# Fitting a minibinder to a DUF2147 domain-containing protein

The binder covers a patch of strands and loops on a DUF2147 domain-containing protein from Xanthocytophaga. One loop presents a phenylalanine and a methionine side by side, a nearby strand adds another phenylalanine, and positively charged side chains border this nonpolar surface.

Target sequence, possibly one domain of the full protein: MKAIRFFSFLFLSLCTVLSYTASAQTANGDAIIGIYQNQDGDRKMEVYKQDNQYFGKLIWLKTQDGKVRPGDVVLKNLSYSSNQWKGKVYAPARNTEFPATIVMPDDNTLQITAKAGFMSRSKDWKRVTSTN

Starting design, a helical minibinder of 81 residues: SEEREARRALRAYRRLMPEHGETFEKLERVLEREGIEGLIEAAEQVYRDAKALELPPEEIRRFRELVERLRRIHGTEFQED

Predicted complex (target, then binder):
């Protein structure tokens, strides 16, 4: 539920009162942008947009072993179409890329599926806030 | 028959790893189109793919066991000593 603000630069939010859901009325592809944590809780990734594609870089690791570091780009060249993002997932420790498809089952979850030959592996990452 | 035994093995391992259902569907199609020899090759590739994707060690072991079981059914055991 959006609150109405009367600050001079926040008058634009008043226009949204007449419409509808506050839902991020972002472009469908931009919904992926944000900070996420993996299920094991030992990595955080920032998903960002560059050159009309989306990327994910590691921004925090619980422990560093020298092969995987903050700053490593692990989601590459994602393009949005038909409610999914397609591109590559990169494993820095193995210097290997796999085709990947990402869907968002809800606004706070990335389901990333990597494929190699006959196999696929899916992992969920959860959007995080800085509250803790 | 070898085909029936192979299909039974695929279904047993699918039940152990339901998260890999699409993979097992592909393997069943390979069995139908290429027979047990084609299935063994595909299952070996699945094992290599599982390692490349760094699946949990237990799942990787299960795929290796599947390959071993299929080879036994076909008579091409991987360790005949």
């Amino acid at each position: 539920m959006k609150a109405i603000r009367f600050f001079s630069f926040l008058f634009l939010s008043l226009c949204t009162v007449l419409s509808y859901t506050a839902s991020a009325q972002t472009a469908n592809g931009d919904a992926i942008i944000g900070i996420y944590q993996n299920q094991d809780g030992d990595r955080k990734m920032e998903v960002y947009k560059q050159d009309n594609q989306y990327f994910g870089k590691l921004i925090w690791l619980k422990t560093q072993d020298g092969k995987v570091r903050p700053g490593d780009v692990v989601l590459k060249n994602l393009s949005y179409s038909s409610n999914q993002w397609k591109g590559k997932v990169y494993a820095p420790a193995r210097n290997t890329e796999f085709p990947a498809t990402i869907v968002m089952p809800d606004d706070n979850t990335l389901q990333i599926t990597a494929k190699a030959g006959f196999m696929s592996r899916s992992k969920d990452w959860k959007r995080v806030t800085s509250t803790n | 028959s070898e085909e029936r035994e192979a299909r039974r093995a695929l279904r047993a391992y699918r039940r152990l790893m339901p998260e890999h259902g699409e993979t097992f569907e592909k393997l069943e199609r390979v069995l139908e189109r290429e027979g047990i020899e084609g299935l063994i090759e595909a299952a070996e590739q699945v094992y290599r793919d599982a390692k490349a994707l760094e699946l949990p060690p237990e799942e990787i072991r299960r795929f290796r066991e599947l390959v071993e079981r299929l080879r036994r059914i076909h008579g091409t055991e991987f360790q005949e000593d």

At the start, binder helices 2 and 3 meet the target's Phe118 and Met119, helix 4 also touches Met119, and the loop after helix 3 reaches the target's Arg94 and Arg121. Throughout, Arg43 and all residues numbered above 81 belong to the target; the others named belong to the binder.

All structures and binding outcomes here are computed, not measured. Each trial edits the incumbent, the best design so far, and is judged against it.

## Trial 1

What do T23I and L53T do to binding?

Prediction: Binding is greatly reduced.

Binder Thr23 originally hydrogen-bonds to the target's Phe118 backbone, while Leu53, on helix 3, nestles among target residues including Phe98, Ala114 and Met119. The variant cannot be placed reliably on the target, so its contacts offer no explanation. Neither edit is kept.

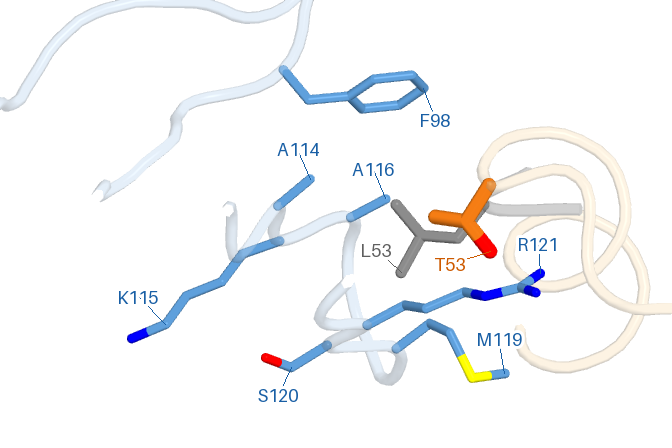
L53T beside target Phe98, Met119 and Arg121, with the old side chain gray, the new one orange and target residues blue. Here and below, any dashes link polar atoms that lie close in one sampled model; the text goes by what most predictions agree on, which may be fewer bonds.

## Trial 2

Do D49G and E54D improve complementarity with the target?

Prediction: No, binding is about the same.

Glycine at binder position 49, on helix 3, gives up a hydrogen bond to the Phe118 backbone and only grazes Ala116 and Met119. In the binder loop, Asp54 preserves the Arg94 salt bridge and Leu55 gains contact with Met119, which may offset the loss. The incumbent stays.

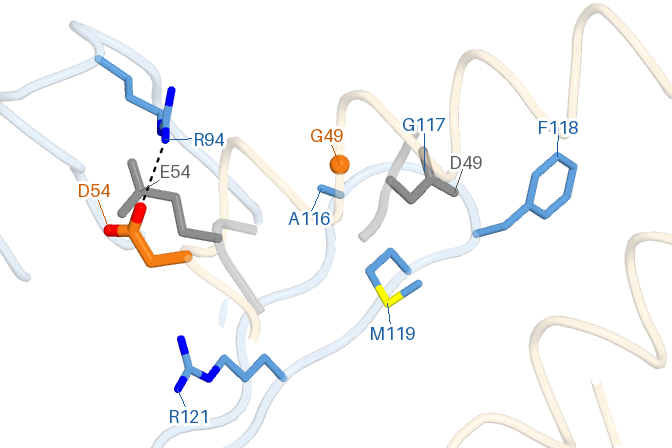
D49G and E54D with target Arg94, Phe118, Met119 and Arg121.

## Trial 3

Could L55F weaken the interaction?

Prediction: Unlikely; it should strengthen it.

Binder Leu55 rests against the target's Arg121, whereas the larger phenylalanine reaches Met119 as well. An aromatic ring suits both methionine and arginine, and this packing plausibly outweighs losses elsewhere, including Asp49's hydrogen bond to Phe118. L55F is carried forward.

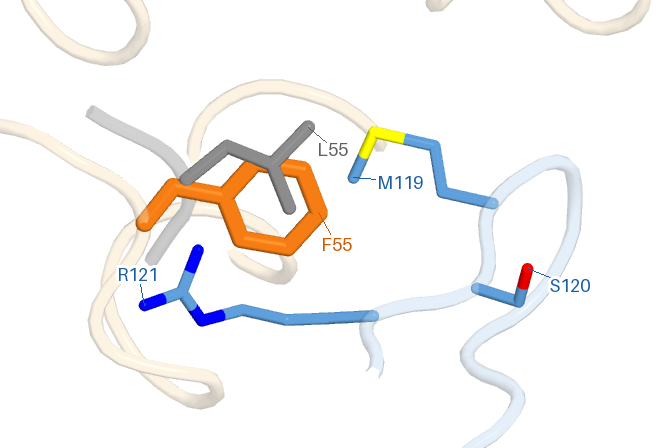
L55F with target Met119, Ser120 and Arg121.

## Trial 4

What is the binding consequence of D49E with E54A?

Prediction: Binding is enhanced.

Binder Asp49 touches only Ala116 in the incumbent. Glutamate, one carbon longer, lies along the target loop and hydrogen-bonds to the backbone of Gly117, Phe118 and Met119. Ala54 keeps a backbone bond to Arg121 but loses the salt bridges that Glu54 by now makes with target Arg43 and Lys123. Glu49's reach is a plausible explanation, though it is not tested alone. Both edits are carried forward.

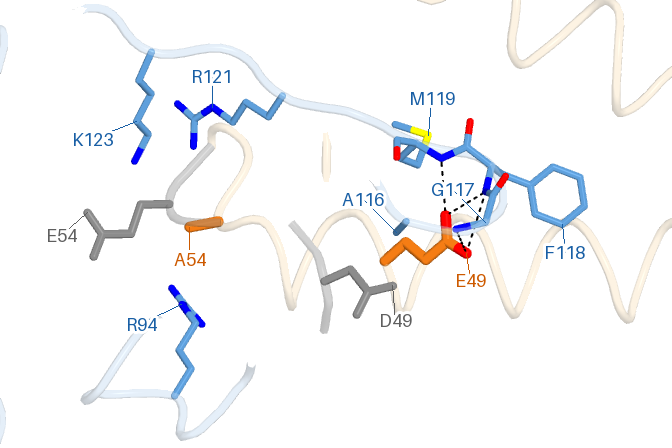
D49E and E54A with target Gly117, Phe118, Met119, Arg121 and Lys123.

## Trial 5

Do A42L and E49S improve the fit at the interface?

Prediction: No, binding worsens.

Binder position 42, on helix 3, touches Phe118 as either alanine or leucine, though Gln45 loses its contact with that ring. Ser49 bonds to the Ala116 backbone in place of glutamate's bonds to Gly117, Phe118 and Met119, suggesting that a short hydroxyl holds the loop less well. The incumbent stays.

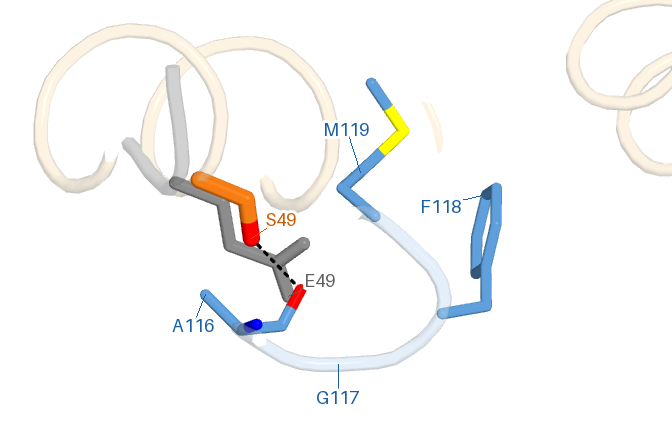
E49S beside the target loop from Ala116 to Met119.

## Trial 6

Could L53W and F63W weaken the interaction?

Prediction: Yes, they likely weaken it greatly.

Binder Leu53 sits against Phe98, Met119 and Ser120, and Phe63 meets Met119 from helix 4. Two tryptophans may overcrowd this region, but with no dependable model of the complex that remains a guess. Both edits are dropped.

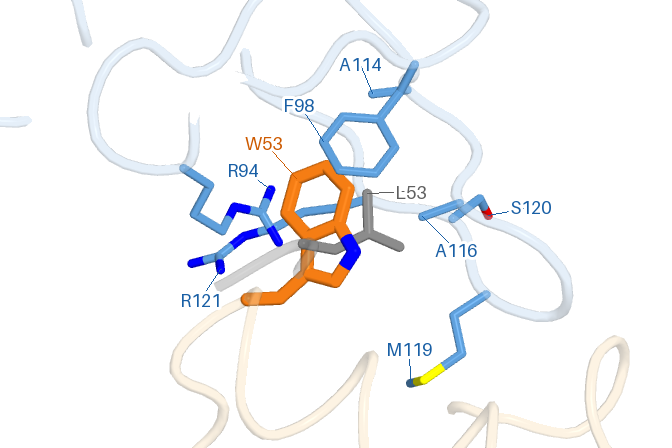
L53W with target Phe98, Met119 and Ser120.

## Trial 7

How do E49D and F55L affect binding?

Prediction: Binding is sharply reduced.

Both edits restore starting residues. Of the hydrogen bonds to the target loop, binder Asp49 retains only the one to Phe118, and Leu55 no longer reaches Met119. The smaller side chains appear to fall short, consistent with trials 3 and 4. The incumbent stays.

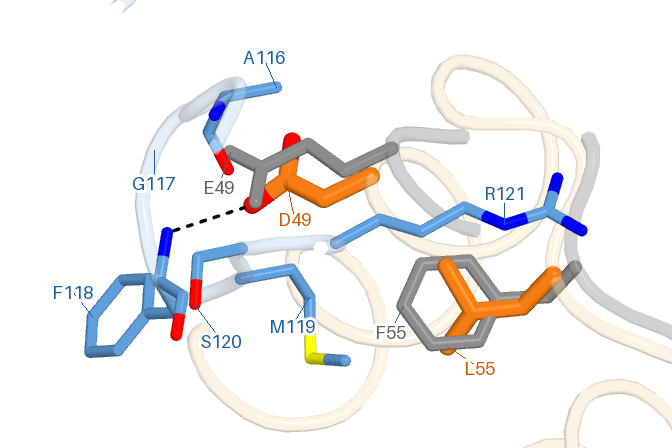
E49D and F55L with target Gly117, Phe118, Met119 and Arg121.

## Trial 8

Do A42V and L53F improve complementarity?

Prediction: No, binding becomes much worse.

Binder Val42 still touches Phe118, although Lys26 loses that contact. Phe53 keeps leucine's partners and adds Ala114, Lys115 and Ala116, among others. The contacts alone do not explain so large a drop; the extra bulk at either position may strain the fit. Neither edit is kept.

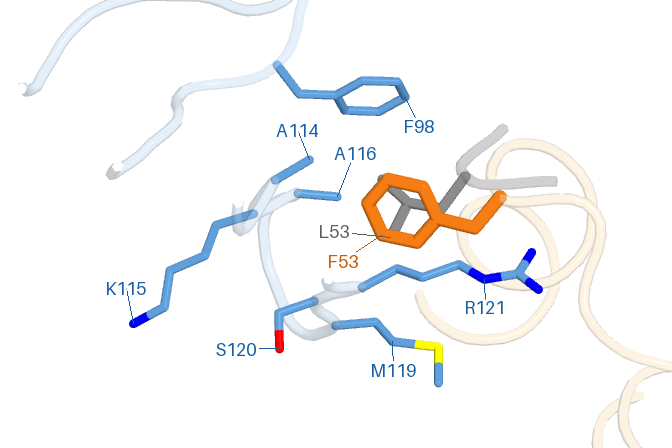
L53F with target Phe98, Ala114, Ala116 and Met119.

## Trial 9

Could V67A weaken the interaction?

Prediction: Unlikely; it should stay similar.

Binder position 67, on helix 4, makes no lasting contact with the target as valine or alanine, which probably explains why trimming it matters little. The incumbent keeps valine.

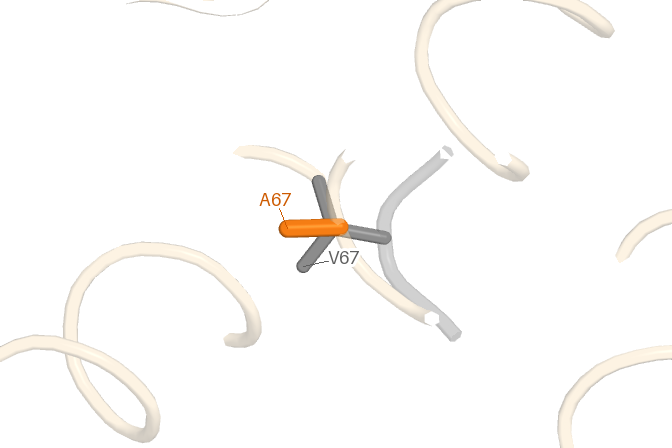
V67A, with no target residue near enough to be drawn.

## Trial 10

What do H20M and T23L do to binding?

Prediction: Binding is essentially unaltered.

Binder loop position 20 only brushes Met119 with either side chain. On helix 2, Leu23 keeps threonine's contact with Met119 and adds Phe118, while Lys26 loses Phe118, so one contact may simply replace another. The incumbent stays.

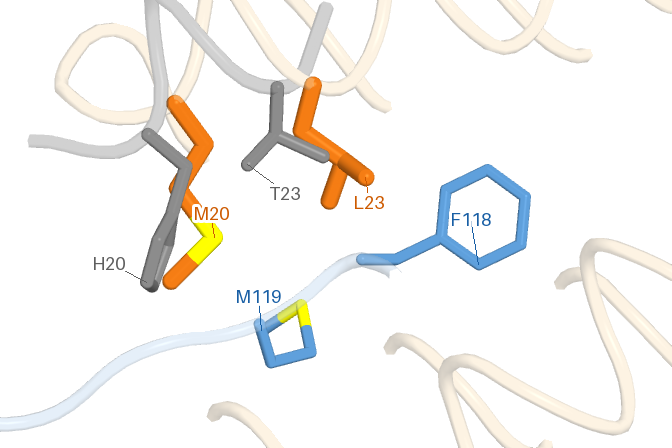
T23L and H20M with target Phe118 and Met119.

## Trial 11

Do A52L and A54E improve the match with the target?

Prediction: No, binding is about unchanged.

Binder Leu52, on helix 3, touches Phe98 just as alanine does. Glu54 adds salt bridges to Arg94 and Lys123 without a net benefit. Such bridges may gain little in competition with water, or leucine may cancel their effect. Neither edit is kept.

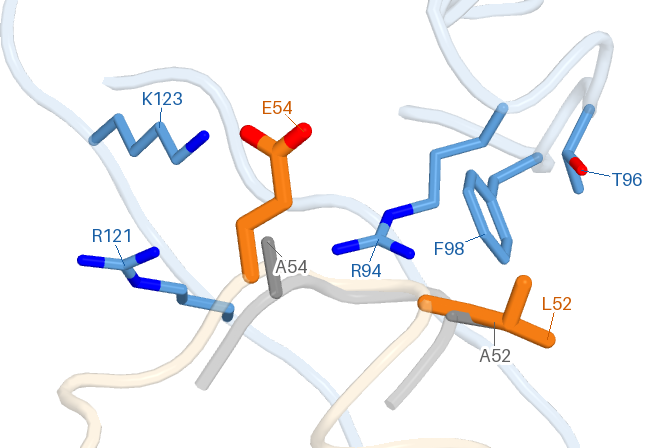
A54E and A52L with target Arg94, Phe98 and Lys123.

## Trial 12

Could E41R and A54E weaken the interaction?

Prediction: Unlikely; they should strengthen it.

Binder Glu54 keeps alanine's backbone bond to Arg121 and this time pairs with target Arg43 and Lys123. Position 41, on helix 3, has no persistent target contact before or after. The different salt bridges may help, or Arg41 may act indirectly; given trial 11, A54E cannot take the credit alone. Both edits are carried forward.

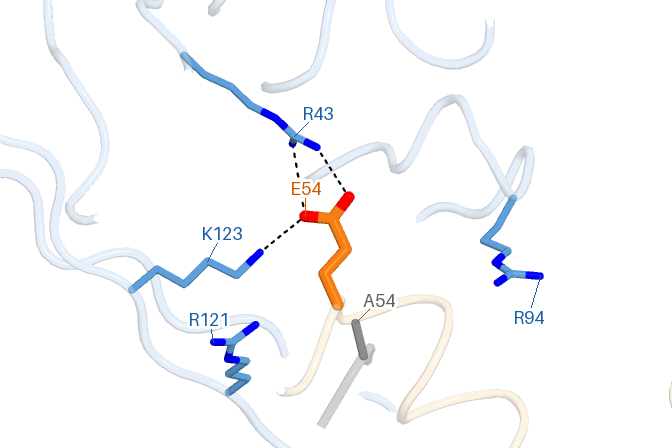
A54E with target Arg43, Arg94, Arg121 and Lys123.

## Trial 13

What is the binding consequence of L27F with L53K?

Prediction: Binding is greatly reduced.

On helix 2, binder Phe27 presses against Phe118, which leucine only skims. Lys53 stays by Phe98 but loses Met119 and the backbone bond to Arg121. The whole binder shifts, and Glu49 lets go of Gly117. A charge in a largely nonpolar site is a plausible cause, though Phe27 may contribute. The incumbent stays.

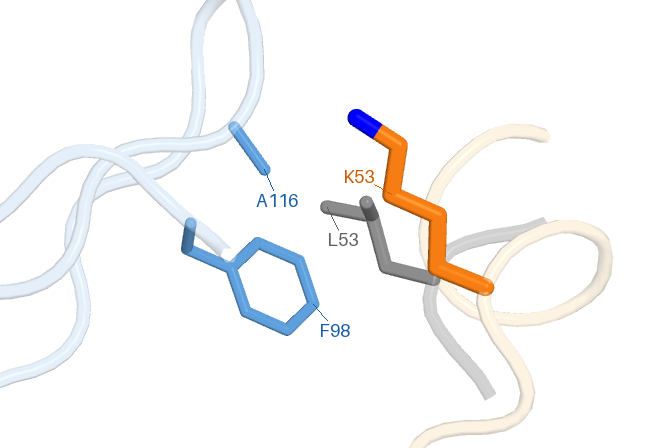
L53K with target Phe98 and Ala116, the old binder superimposed on the new pose.

## Trial 14

Do K51E and A52D improve complementarity?

Prediction: Yes, binding improves.

Binder Lys51, on helix 3, places a positive charge beside the target's Arg94. Glu51 replaces that pairing with a salt bridge, and Asp52 adds another while keeping alanine's contacts with Arg94 and Phe98. Better charge matching is the likely reason, although the two contributions are not separated. Both edits are carried forward.

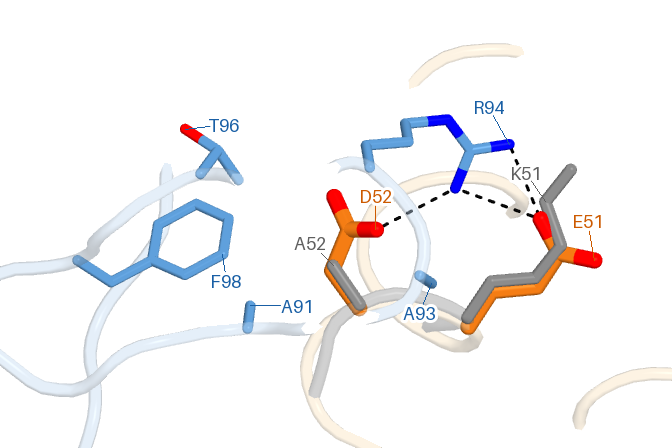
A52D and K51E with target Arg94, Thr96 and Phe98.

## Trial 15

Could E51T and L53A weaken the interaction?

Prediction: Yes, they likely weaken it severely.

Threonine removes the charge that pairs binder Glu51 with Arg94, and alanine removes most of the side chain that Leu53 sets against Phe98 and Met119. Either loss could matter, but the variant yields no trustworthy bound arrangement to inspect. Both edits are dropped.

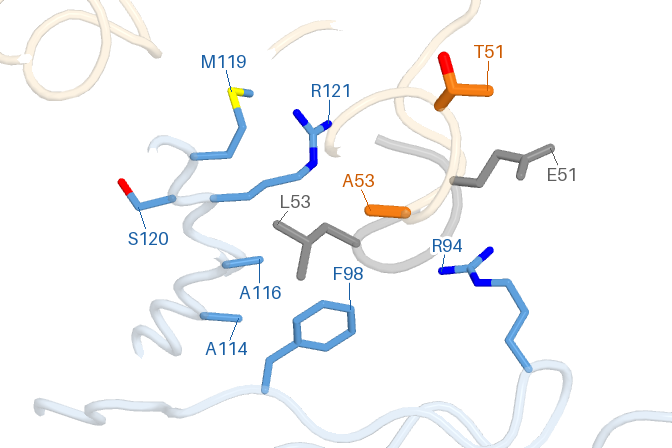
L53A and E51T with target Arg94, Phe98 and Met119.

## Trial 16

How do K26R and E54P affect binding?

Prediction: Binding is much reduced.

On helix 2, binder Arg26 keeps lysine's contact with Phe118 and adds hydrogen bonds to the Gly117 and Phe118 backbone. Pro54 retains the bond to Arg121 but loses the salt bridges to target Arg43 and Lys123, while binder Arg48 parts from Arg94. Since alanine is tolerated at position 54 earlier, proline's rigidity may matter beyond the lost charge. The incumbent stays.

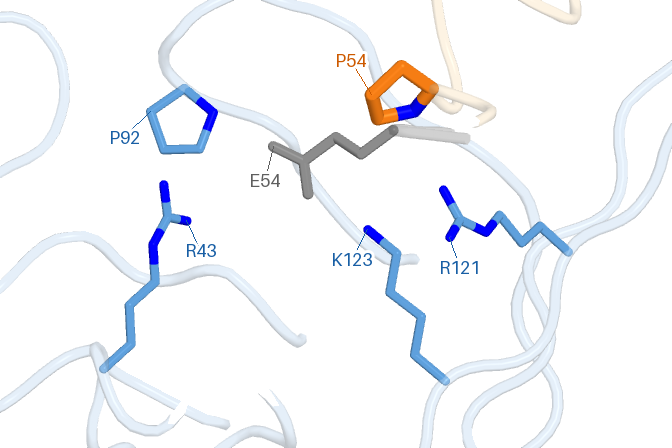
E54P with target Arg43, Pro92, Arg121 and Lys123.

## Trial 17

Do E49D and E54Y improve the fit at the interface?

Prediction: No, binding worsens greatly.

Binder Asp49 loses the hydrogen bonds to Gly117 and Met119, as in trial 7. Tyr54 leans on Arg94 instead of pairing with target Arg43 and Lys123, and binder Arg48 again loses Arg94. Disturbing both polar sites together probably explains the drop. Neither edit is kept.

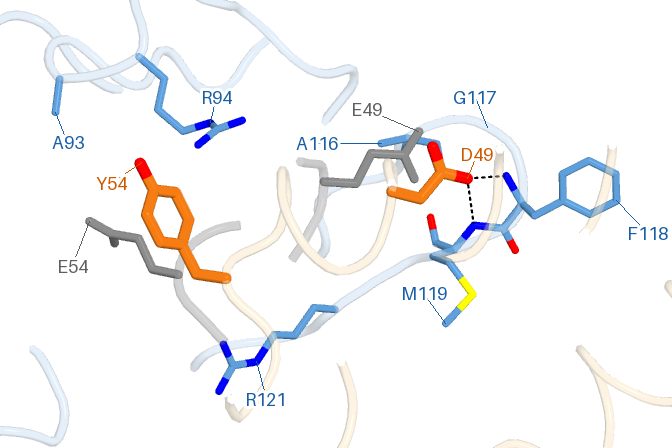
E49D and E54Y with target Arg94, Gly117, Phe118 and Met119.

## The best design

The incumbent from trial 14 is the best overall. It carries E41R, D49E, K51E, A52D and L55F, with position 54 back at its original glutamate. Its interface is modelled with confidence, and it is predicted to bind far better than the starting design.

Final sequence: SEEREARRALRAYRRLMPEHGETFEKLERVLEREGIEGLIRAAEQVYREAEDLEFPPEEIRRFRELVERLRRIHGTEFQED

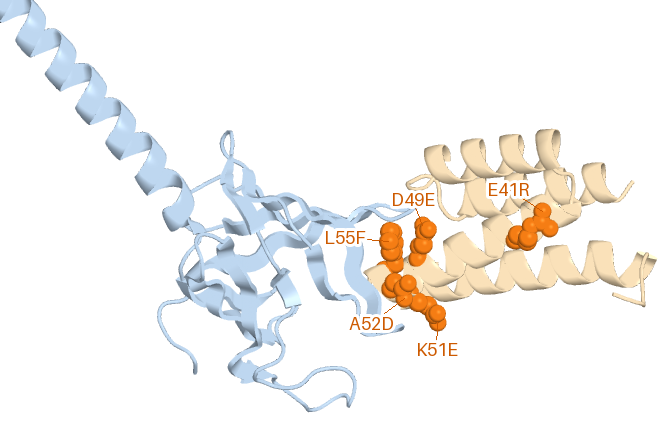
The whole final complex, with the target pale blue, the binder pale orange and side chains that differ from the start as orange spheres.

## What this target wants from a binder

The predictions favor a closely fitted nonpolar centre: binder Leu53 against the target's Phe98 and Met119, and an aromatic Phe55 spanning Met119 and Arg121. L55F is the only gain traced to a single edit. Binder Thr23, Lys26, Ala42, Gln45, Val46 and Phe63 complete the packing around Phe118 and Met119.

Around that centre, they favor acidic side chains. Glutamate at binder position 49 has the length to bond along the target's loop backbone, and Glu51 and Asp52 together suit Arg94. Glu54 pairs with target Arg43 and Lys123, though the evidence for its individual benefit is mixed.

They argue against replacing Leu53: every variant with a smaller, polar, charged or aromatic residue there fares far worse, although each carries a second edit. Variants that shorten Glu49 or put proline or tyrosine at position 54 also lose ground, with the same caveat. Extra contacts alone do not ensure better predicted binding; the favored side chains match their site in size, reach and charge.